# A nanobody against a Zobellviridae coil-containing protein

The target was a coil-containing protein from unclassified Zobellviridae, or possibly one domain of it.

Target sequence: MNIEELVAAISEKKSACRQLDKLIINIETEKVVKIAGAGGYYSHSYHDDGMVDAQLQLLRLHRHELQRDLDSLLKKQETLNLLLSGEGL

Starting nanobody (VHH) sequence: ELQLVESGGGLVQAGGSLTVSCAASGFLFSQSIMGWSRQAPGKERELVAMISSSGRTYYADTVEGRFTISRDNAKNTLYLQMNSLKPEDTAMYYCVAANFSYAGGQYSYSVYWGQGTQVTVSG

Computed backbone of the complex, before any changes:
Amino acid sequence: MNIEELVAAISEKKSACRQLDKLIINIETEKVVKIAGAGGYYSHSYHDDGMVDAQLQLLRLHRHELQRDLDSLLKKQETLNLLLSGEGL
Amino acid sequence: ELQLVESGGGLVQAGGSLTVSCAASGFLFSQSIMGWSRQAPGKERELVAMISSSGRTYYADTVEGRFTISRDNAKNTLYLQMNSLKPEDTAMYYCVAANFSYAGGQYSYSVYWGQGTQVTVSG
């Protein structure tokens, strides 16, 4: 993987993280709002709350895995930048 | 058609072991995050185990150390090995899968549930 490919992969992973964060927030908001936008925790929606909670846990696991991927790419970028600086001596 | 079909449930004595399986068809199993959820009578579903597409596992405190989730990507099959079973583990066990896609700058996901397999722990 060259530097250009690495920068692109980082950018794509950051965008995926931002979009997943927004999705999770939207589901959390819809789940807690049962009476036309009034705030509440774990509302009595017509959906099975246990199924909604399971979906959120799966999404949060995926968000955690995306963060691990992003951190790994950022570490590769720092390592490659150090090597290129040393080679440019 | 995207389907998840559980099997392997049954009656088992307290302290015993049981493995339940989930056969998946019609989607990219190897890219999915998978889990096992259970629903005891009169209760909401509880996610007890998850496995990421990279194979990392996560457990609810109530089952950690007793249950093992695993996946076989070649067979498109998810497993839950349940050891040291207790009467409170009695539930319908459901397979759940989440597929994620990032294409054209857009992120999307789909979640699929199986029909469940009954596990009953007596004694």
């Amino acid at each position: 993987m060259n530097i250009e490919e690495l920068v692109a992969a980082i950018s794509e992973k950051k965008s995926a993280c931002r979009q997943l964060d927004k999705l999770i927030i939207n589901i959390e908001t819809e789940k807690v709002v049962k009476i036309a936008g009034a705030g509440g925790y774990y509302s009595h929606s017509y959906h099975d709350d246990g199924m909604v909670d399971a979906q959120l846990q799966l999404l949060r696991l995926h968000r955690h895995e995306l963060q691990r991927d992003l951190d790994s790419l950022l570490k590769k970028q720092e390592t490659l930048n150090l090597l290129l600086s040393g080679e440019g001596l | 058609e995207l389907q998840l079909v559980e099997s392997g449930g049954g009656l088992v004595q307290a302290g015993g072991s049981l493995t339940v399986s989930c056969a998946a068809s019609g989607f990219l199993f190897s890219q999915s995050i998978m889990g096992w959820s259970r629903q005891a009578p009169g209760k909401e579903r509880e996610l007890v185990a998850m496995i990421s597409s990279s194979g990392r596992t996560y457990y609810a405190d109530t089952v950690e150390g007793r249950f093992t989730i695993s996946r076989d990507n070649a067979k498109n099959t998810l497993y839950l090995q349940m050891n040291s079973l207790k009467p409170e583990d009695t539930a319908m066990y459901y397979c759940v899968a989440a597929n994620f896609s990032y294409a054209g700058g857009q992120y999307s996901y789909s979640v699929y549930w199986g029909q469940g397999t009954q596990v009953t722990v007596s004694g």

The site was mostly helical. One stretch of the target, from E12 to I27, and another, from G50 to R68, presented leucines and alanines among polar and charged residues, with loop residues such as V33, K34 and D48 alongside. Numbering here is sequential along each chain and follows no antibody scheme.

All structures and outcomes were computed rather than measured, and real binding may differ. Each variant was made from, and compared with, the best design so far, called the baseline.

## S52D

The S52D variant was predicted to associate far less readily than the starting design. In the binder's CDR2, S52 had rested against target E65; with aspartate there, no reliable pose emerged. Repulsion between neighbouring carboxylates was a plausible cause. The mutation was dropped.

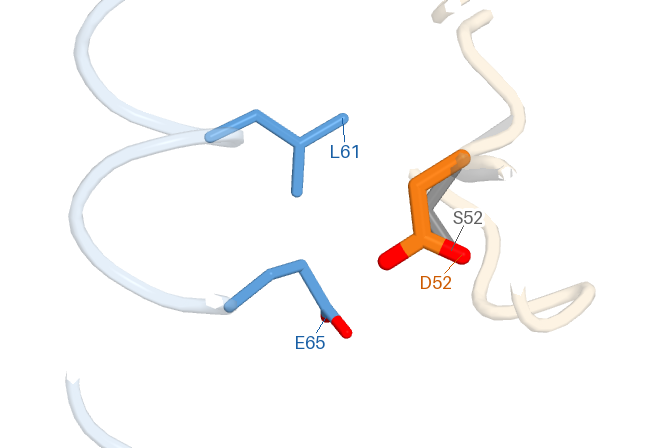
S52D overlaid on the earlier pose near target L61 and E65, with the old side chain gray, the new one orange and target residues blue. These views use one predicted model apiece and draw its polar contacts as dashes; the text counts only contacts that most of the models share.

## S52D+R56S

Binding with S52D+R56S was predicted to worsen sharply. Binder R56 had lain against target R68, so serine removed a close pairing of positive charges, but also a packing contact. The complex again could not be placed with confidence, perhaps because the aspartate would still have faced target E65. The starting design remained the baseline.

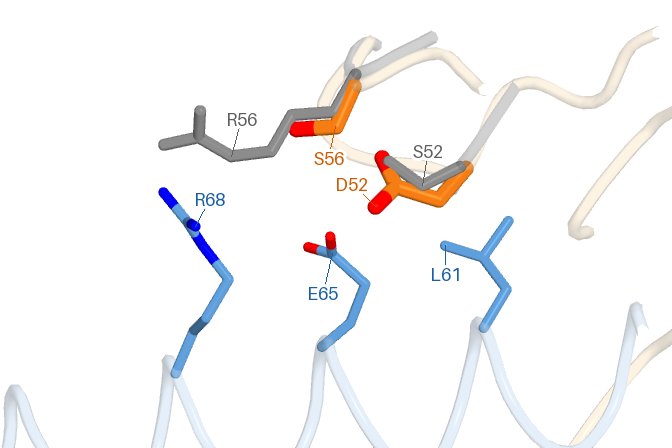
S52D+R56S overlaid on the earlier pose, with target L61, E65 and R68.

## Y102F+Q106R

The binder was changed by Y102F+Q106R, and predicted binding was enhanced. In CDR3, Y102 had hydrogen-bonded to target S15 and lain against S15, A16 and Q19. Phenylalanine gave up that bond but kept a ring on the target helix, now over E12, S15 and A16. Binder Q106 had no stable partner, and arginine only grazed target Q19. The hydroxyl thus appeared dispensable, although neither mutation could be credited alone. Both entered the baseline.

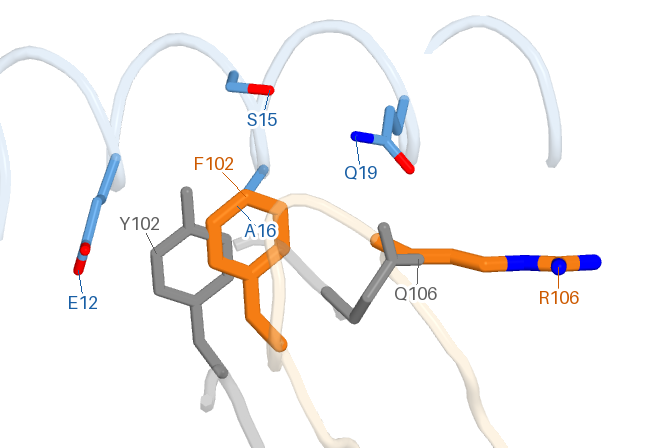
Y102F+Q106R with target E12, S15, A16 and Q19.

## F100T+G105F

F100T+G105F seemed to hurt modelled binding badly. Binder F100 had packed against target L59 and H62, and the backbone of binder G105 had hydrogen-bonded to target Q19. Neither replacement held a steady contact, and binder Y107 also lost its packing against target H62. Threonine was probably too short to stand in for the ring, and losing glycine may have strained the loop. Neither mutation was kept.

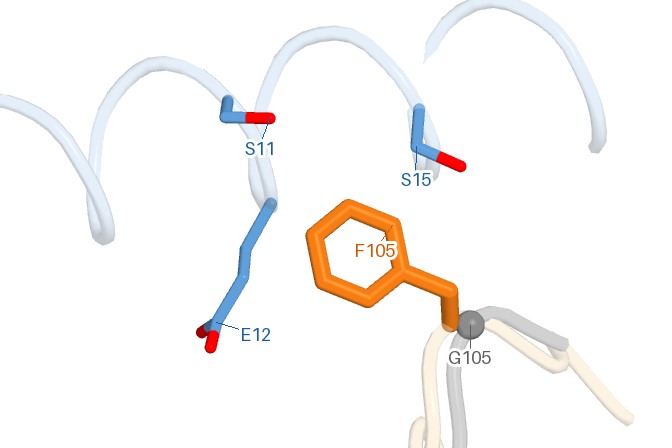
G105F with target S11, E12 and S15.

## F102L+Y107L

For the F102L+Y107L variant, binding was expected to be weaker than the baseline's. Binder L102 still reached target E12 and A16, but not S15. Binder L107 retained the backbone hydrogen bond to target Q19 and the packing against Q19 and L20, while losing the tyrosine's packing and hydrogen bond with target H62. The leucines apparently covered only part of what the rings had spanned. The baseline stood.

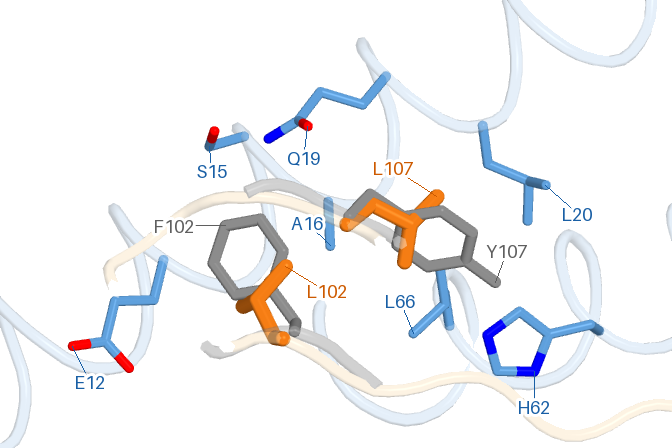
F102L+Y107L with target residues including E12, A16, Q19, L20 and H62.

## F102I+Y107E

The F102I+Y107E variant was predicted to associate less readily than the baseline. Isoleucine kept none of the phenylalanine's steady contacts, and glutamate exchanged the tyrosine's hold on target Q19, L20 and H62 for a hydrogen bond to S15. The pose shifted, bringing binder Y109 onto target A16 and taking binder I33 off target L61. A branched side chain and a charged one may have been poor substitutes for two broad rings. The pair was set aside.

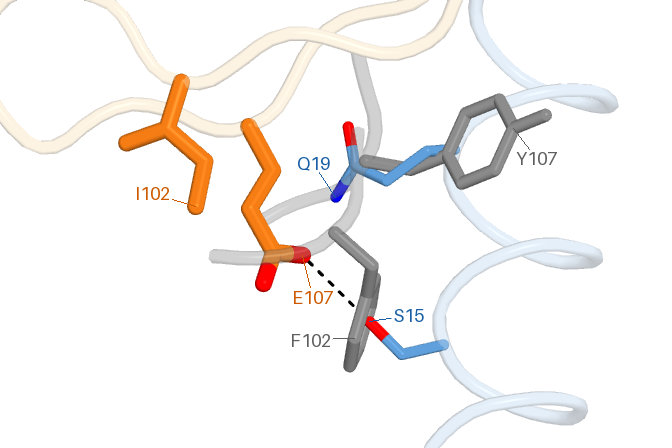
F102I+Y107E with target S15 and Q19, the old binder overlaid on the new pose.

## V111N

Binding with V111N was predicted to improve. The valine, late in CDR3, had touched target Q55; asparagine kept that contact and reached target I35 in the loop. Elsewhere, binder R45 gained a salt bridge to target D48, binder A97 a backbone hydrogen bond to target Q55, and binder I33 a contact with target L58. In exchange, binder G105 and Y107 lost their backbone bonds to target Q19, and the tyrosine left target L20.

A small amide may have suited the neighbouring glutamine and loop better than valine did, letting the wider interface settle differently. V111N was carried forward.

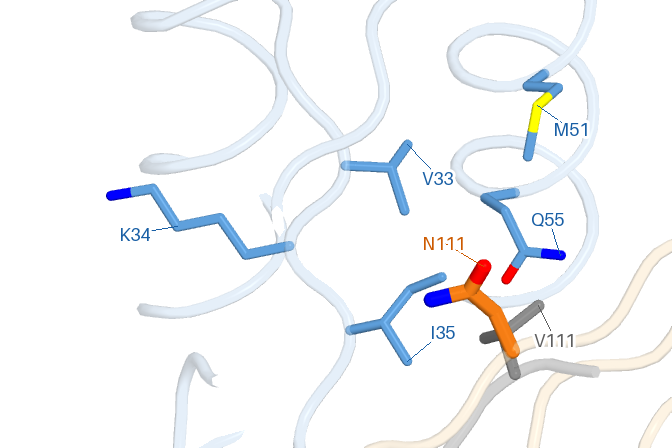
V111N with target V33, K34, I35, M51 and Q55.

## Q31E+S52A

The binder next received Q31E+S52A, and a gain in predicted binding followed. Position 31, in CDR1, made no lasting contact as either residue. Binder A52 lay against target L61 and E65, just as serine had in the baseline, and binder Y109 gained a contact with target V33. A methyl group may have suited the leucine surface better than a hydroxyl, but the contacts did not clearly explain the gain or assign it to either mutation. Both joined the baseline.

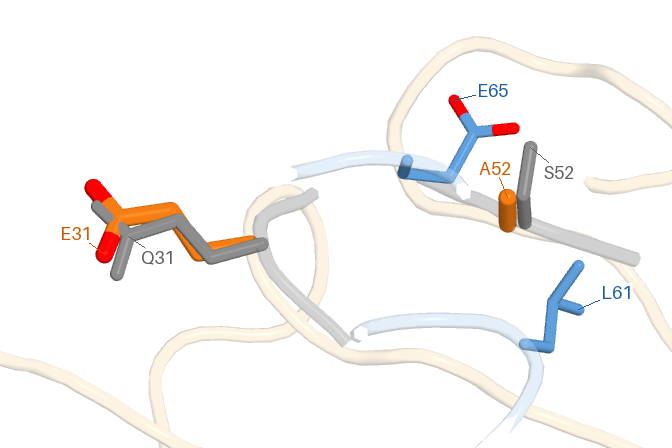
Q31E+S52A with target L61 and E65.

## A103S

A103S seemed neutral for computed binding. Alanine and serine alike only brushed target E12, which suggested that this CDR3 position was too peripheral for an added hydroxyl to matter. The baseline kept its alanine.

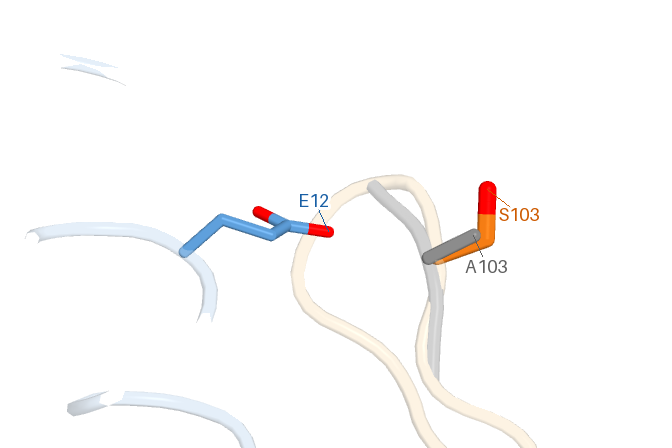
A103S with target E12.

## I33Q

For the I33Q variant, binding was expected to be far weaker than the baseline's. In CDR1, I33 had nestled against target L58, L61 and H62. Glutamine replaced this packing with a hydrogen bond to the backbone of target L58. The pose moved, breaking the salt bridge from binder R45 to target D48 and bringing binder E44 near the like charges of target D49 and D53. A polar bond was probably poor compensation for lost hydrophobic packing. Isoleucine was retained.

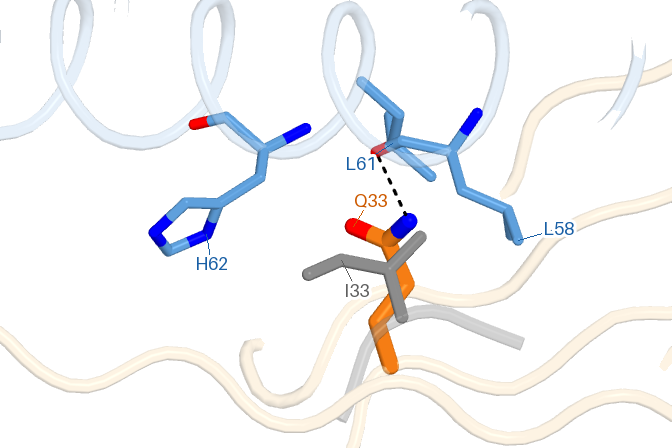
I33Q with target L58, L61 and H62.

## I33L

The I33L variant was modelled as associating far less readily than the baseline. No dependable pose was found, so no new contacts could be assigned. Leucine matches isoleucine in size and hydrophobicity but branches one carbon farther out. Together with I33Q, this suggested that the target's L58, L61 and H62 patch selected for shape as well as nonpolar character. The baseline was unchanged.

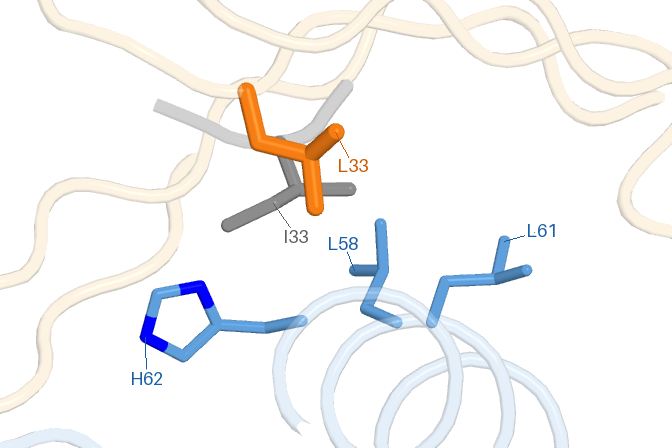
I33L with target L58, L61 and H62.

## G104P

Predicted binding with G104P worsened greatly. The backbone of binder G104 had hydrogen-bonded to target E12, whereas the variant had no well-defined pose. Proline lacks a backbone NH and restricts the chain's rotation, so it could have removed the bond, distorted CDR3, or both. Glycine stayed.

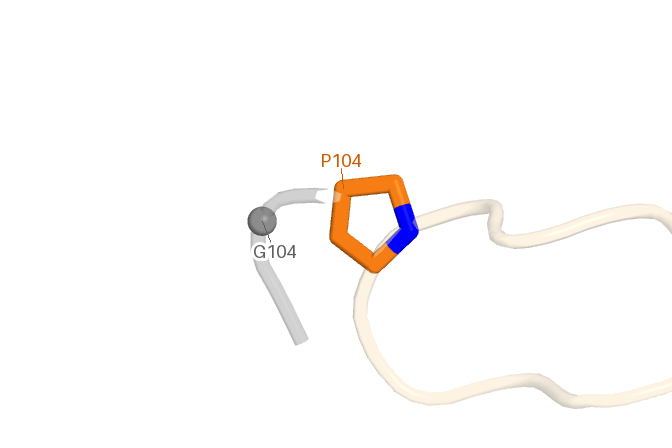
G104P overlaid on the earlier pose, with no target residue near enough to be drawn.

## I33V+A52R

The binder was altered by I33V+A52R, and the predicted result was a severe impairment of binding. Both original residues had touched target L61, and the variant could not be positioned reliably. Valine may have underfilled the patch at target L58, L61 and H62. Arginine could in principle have paired with target E65, but may have been too bulky for a space occupied by alanine. The two effects were not separated, and neither mutation was adopted.

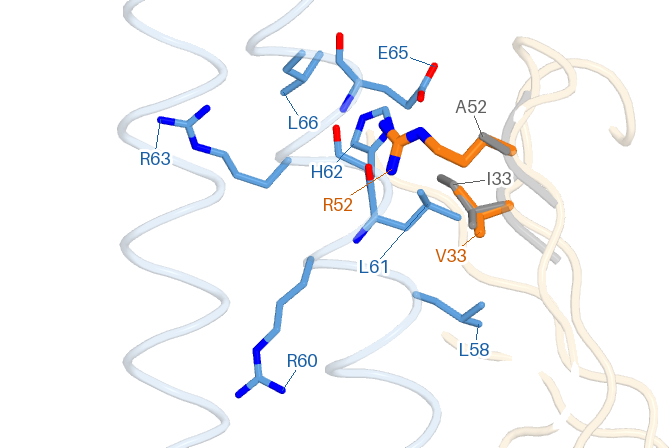
I33V+A52R overlaid on the earlier pose, with target residues including L58, L61, H62 and E65.

## F102N

F102N appeared to harm predicted binding substantially. In the baseline, the ring covered target E12, S15, A16 and Q19; asparagine scarcely reached E12. Binder F100 and Y107 picked up contacts with target A16, but the former left target L23, and binder A97 lost its bond to target Q55. This single mutation isolated the importance of position 102 and, in keeping with the leucine and isoleucine variants, pointed to a need for a broad ring. It was not kept.

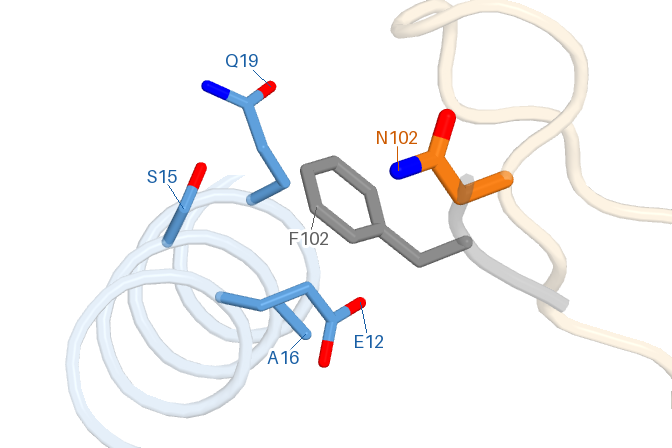
F102N with target E12, S15, A16 and Q19.

## F100Y+F102N

For the F100Y+F102N variant, expected binding was far weaker than the baseline's. Binder F100 had sat among target Q19, L20, L23 and H62; tyrosine instead hydrogen-bonded to target S15 and leaned on A16. Binder N102 again only skimmed target E12. In the shifted pose, binder Y109 left target V33 for Q19, L20 and H62. Since F102N had been very unfavourable alone, the tyrosine could only be said to have offered no rescue. Both mutations were dropped.

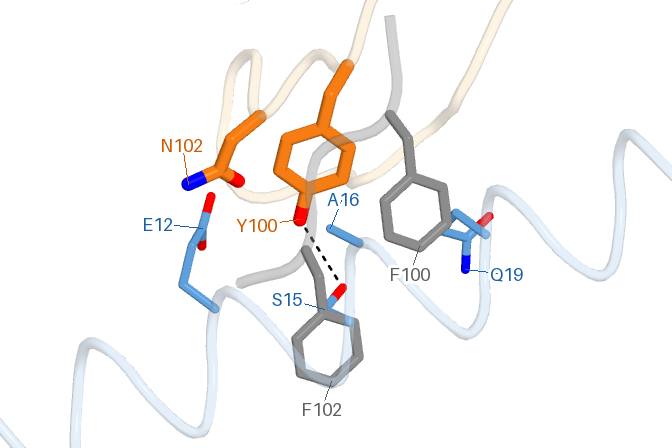
F100Y+F102N with target E12, S15, A16 and Q19, the old binder overlaid on the new pose.

## Y107E+N111W

The Y107E+N111W variant was predicted to associate far less readily than the baseline. Binder Y107 had rested on target Q19 and L23, while binder N111 had touched target V33 and Q55 and hydrogen-bonded to the backbone of target K34. The variant settled into no trustworthy pose. Glutamate may have been a poor partner for the leucine surface, and tryptophan too large for the space beside the target's loop, but their shares in the loss could not be told apart. Neither mutation was carried forward.

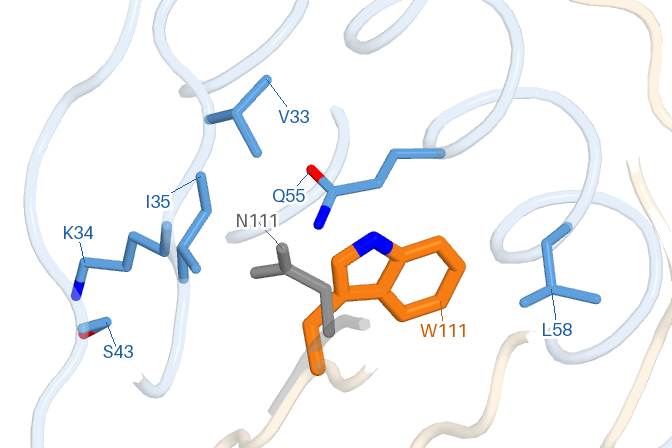
N111W with target V33, K34, I35, S43, Q55 and L58.

## The resulting design

The best design overall carried Q31E+S52A+Y102F+Q106R+V111N. It was predicted to bind far better than the starting nanobody, though its interface was modelled with only moderate confidence.

Final sequence: ELQLVESGGGLVQAGGSLTVSCAASGFLFSESIMGWSRQAPGKERELVAMIASSGRTYYADTVEGRFTISRDNAKNTLYLQMNSLKPEDTAMYYCVAANFSFAGGRYSYSNYWGQGTQVTVSG

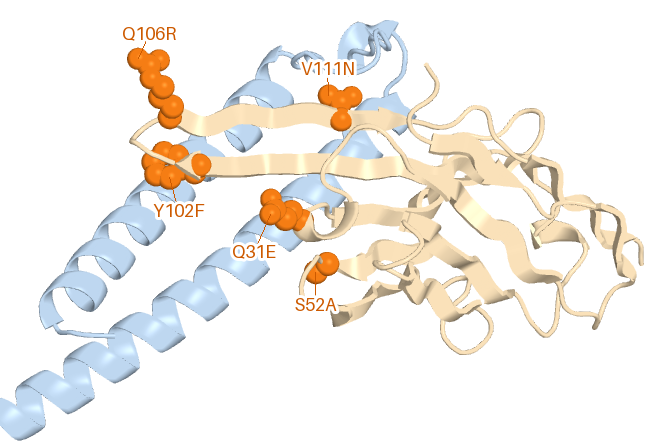
The whole final complex, with the target pale blue, the binder pale orange and the side chains that differ from the start as orange spheres.

## What this target wants from a binder

The predictions favoured closely fitted nonpolar side chains along the target helix bearing L58, L61 and H62. Isoleucine was preferred at binder position 33, with a small, uncharged residue at 52. Binder L47, M50, Y58, V96, A98 and W113 completed the packing on this helix, and binder R45 and R56 formed salt bridges to target D48 and E65, respectively, although none of these was tested alone.

On the target's other helix, the predictions favoured aromatic residues at binder positions 100, 102 and 107, with the clearest evidence for F102, and a glycine at 104. At binder position 111 they preferred asparagine, which in the final model touched target V33 and Q55 and hydrogen-bonded to the backbone of K34. Binder position 103 accepted either alanine or serine.

In the binder, the predictions argued against aspartate at 52, glutamine or even leucine at 33, asparagine at 102 and proline at 104. Bulky residues at 52 or 111, threonine at 100 and leucine or glutamate at 107 also looked best avoided, though each was tried only alongside another mutation.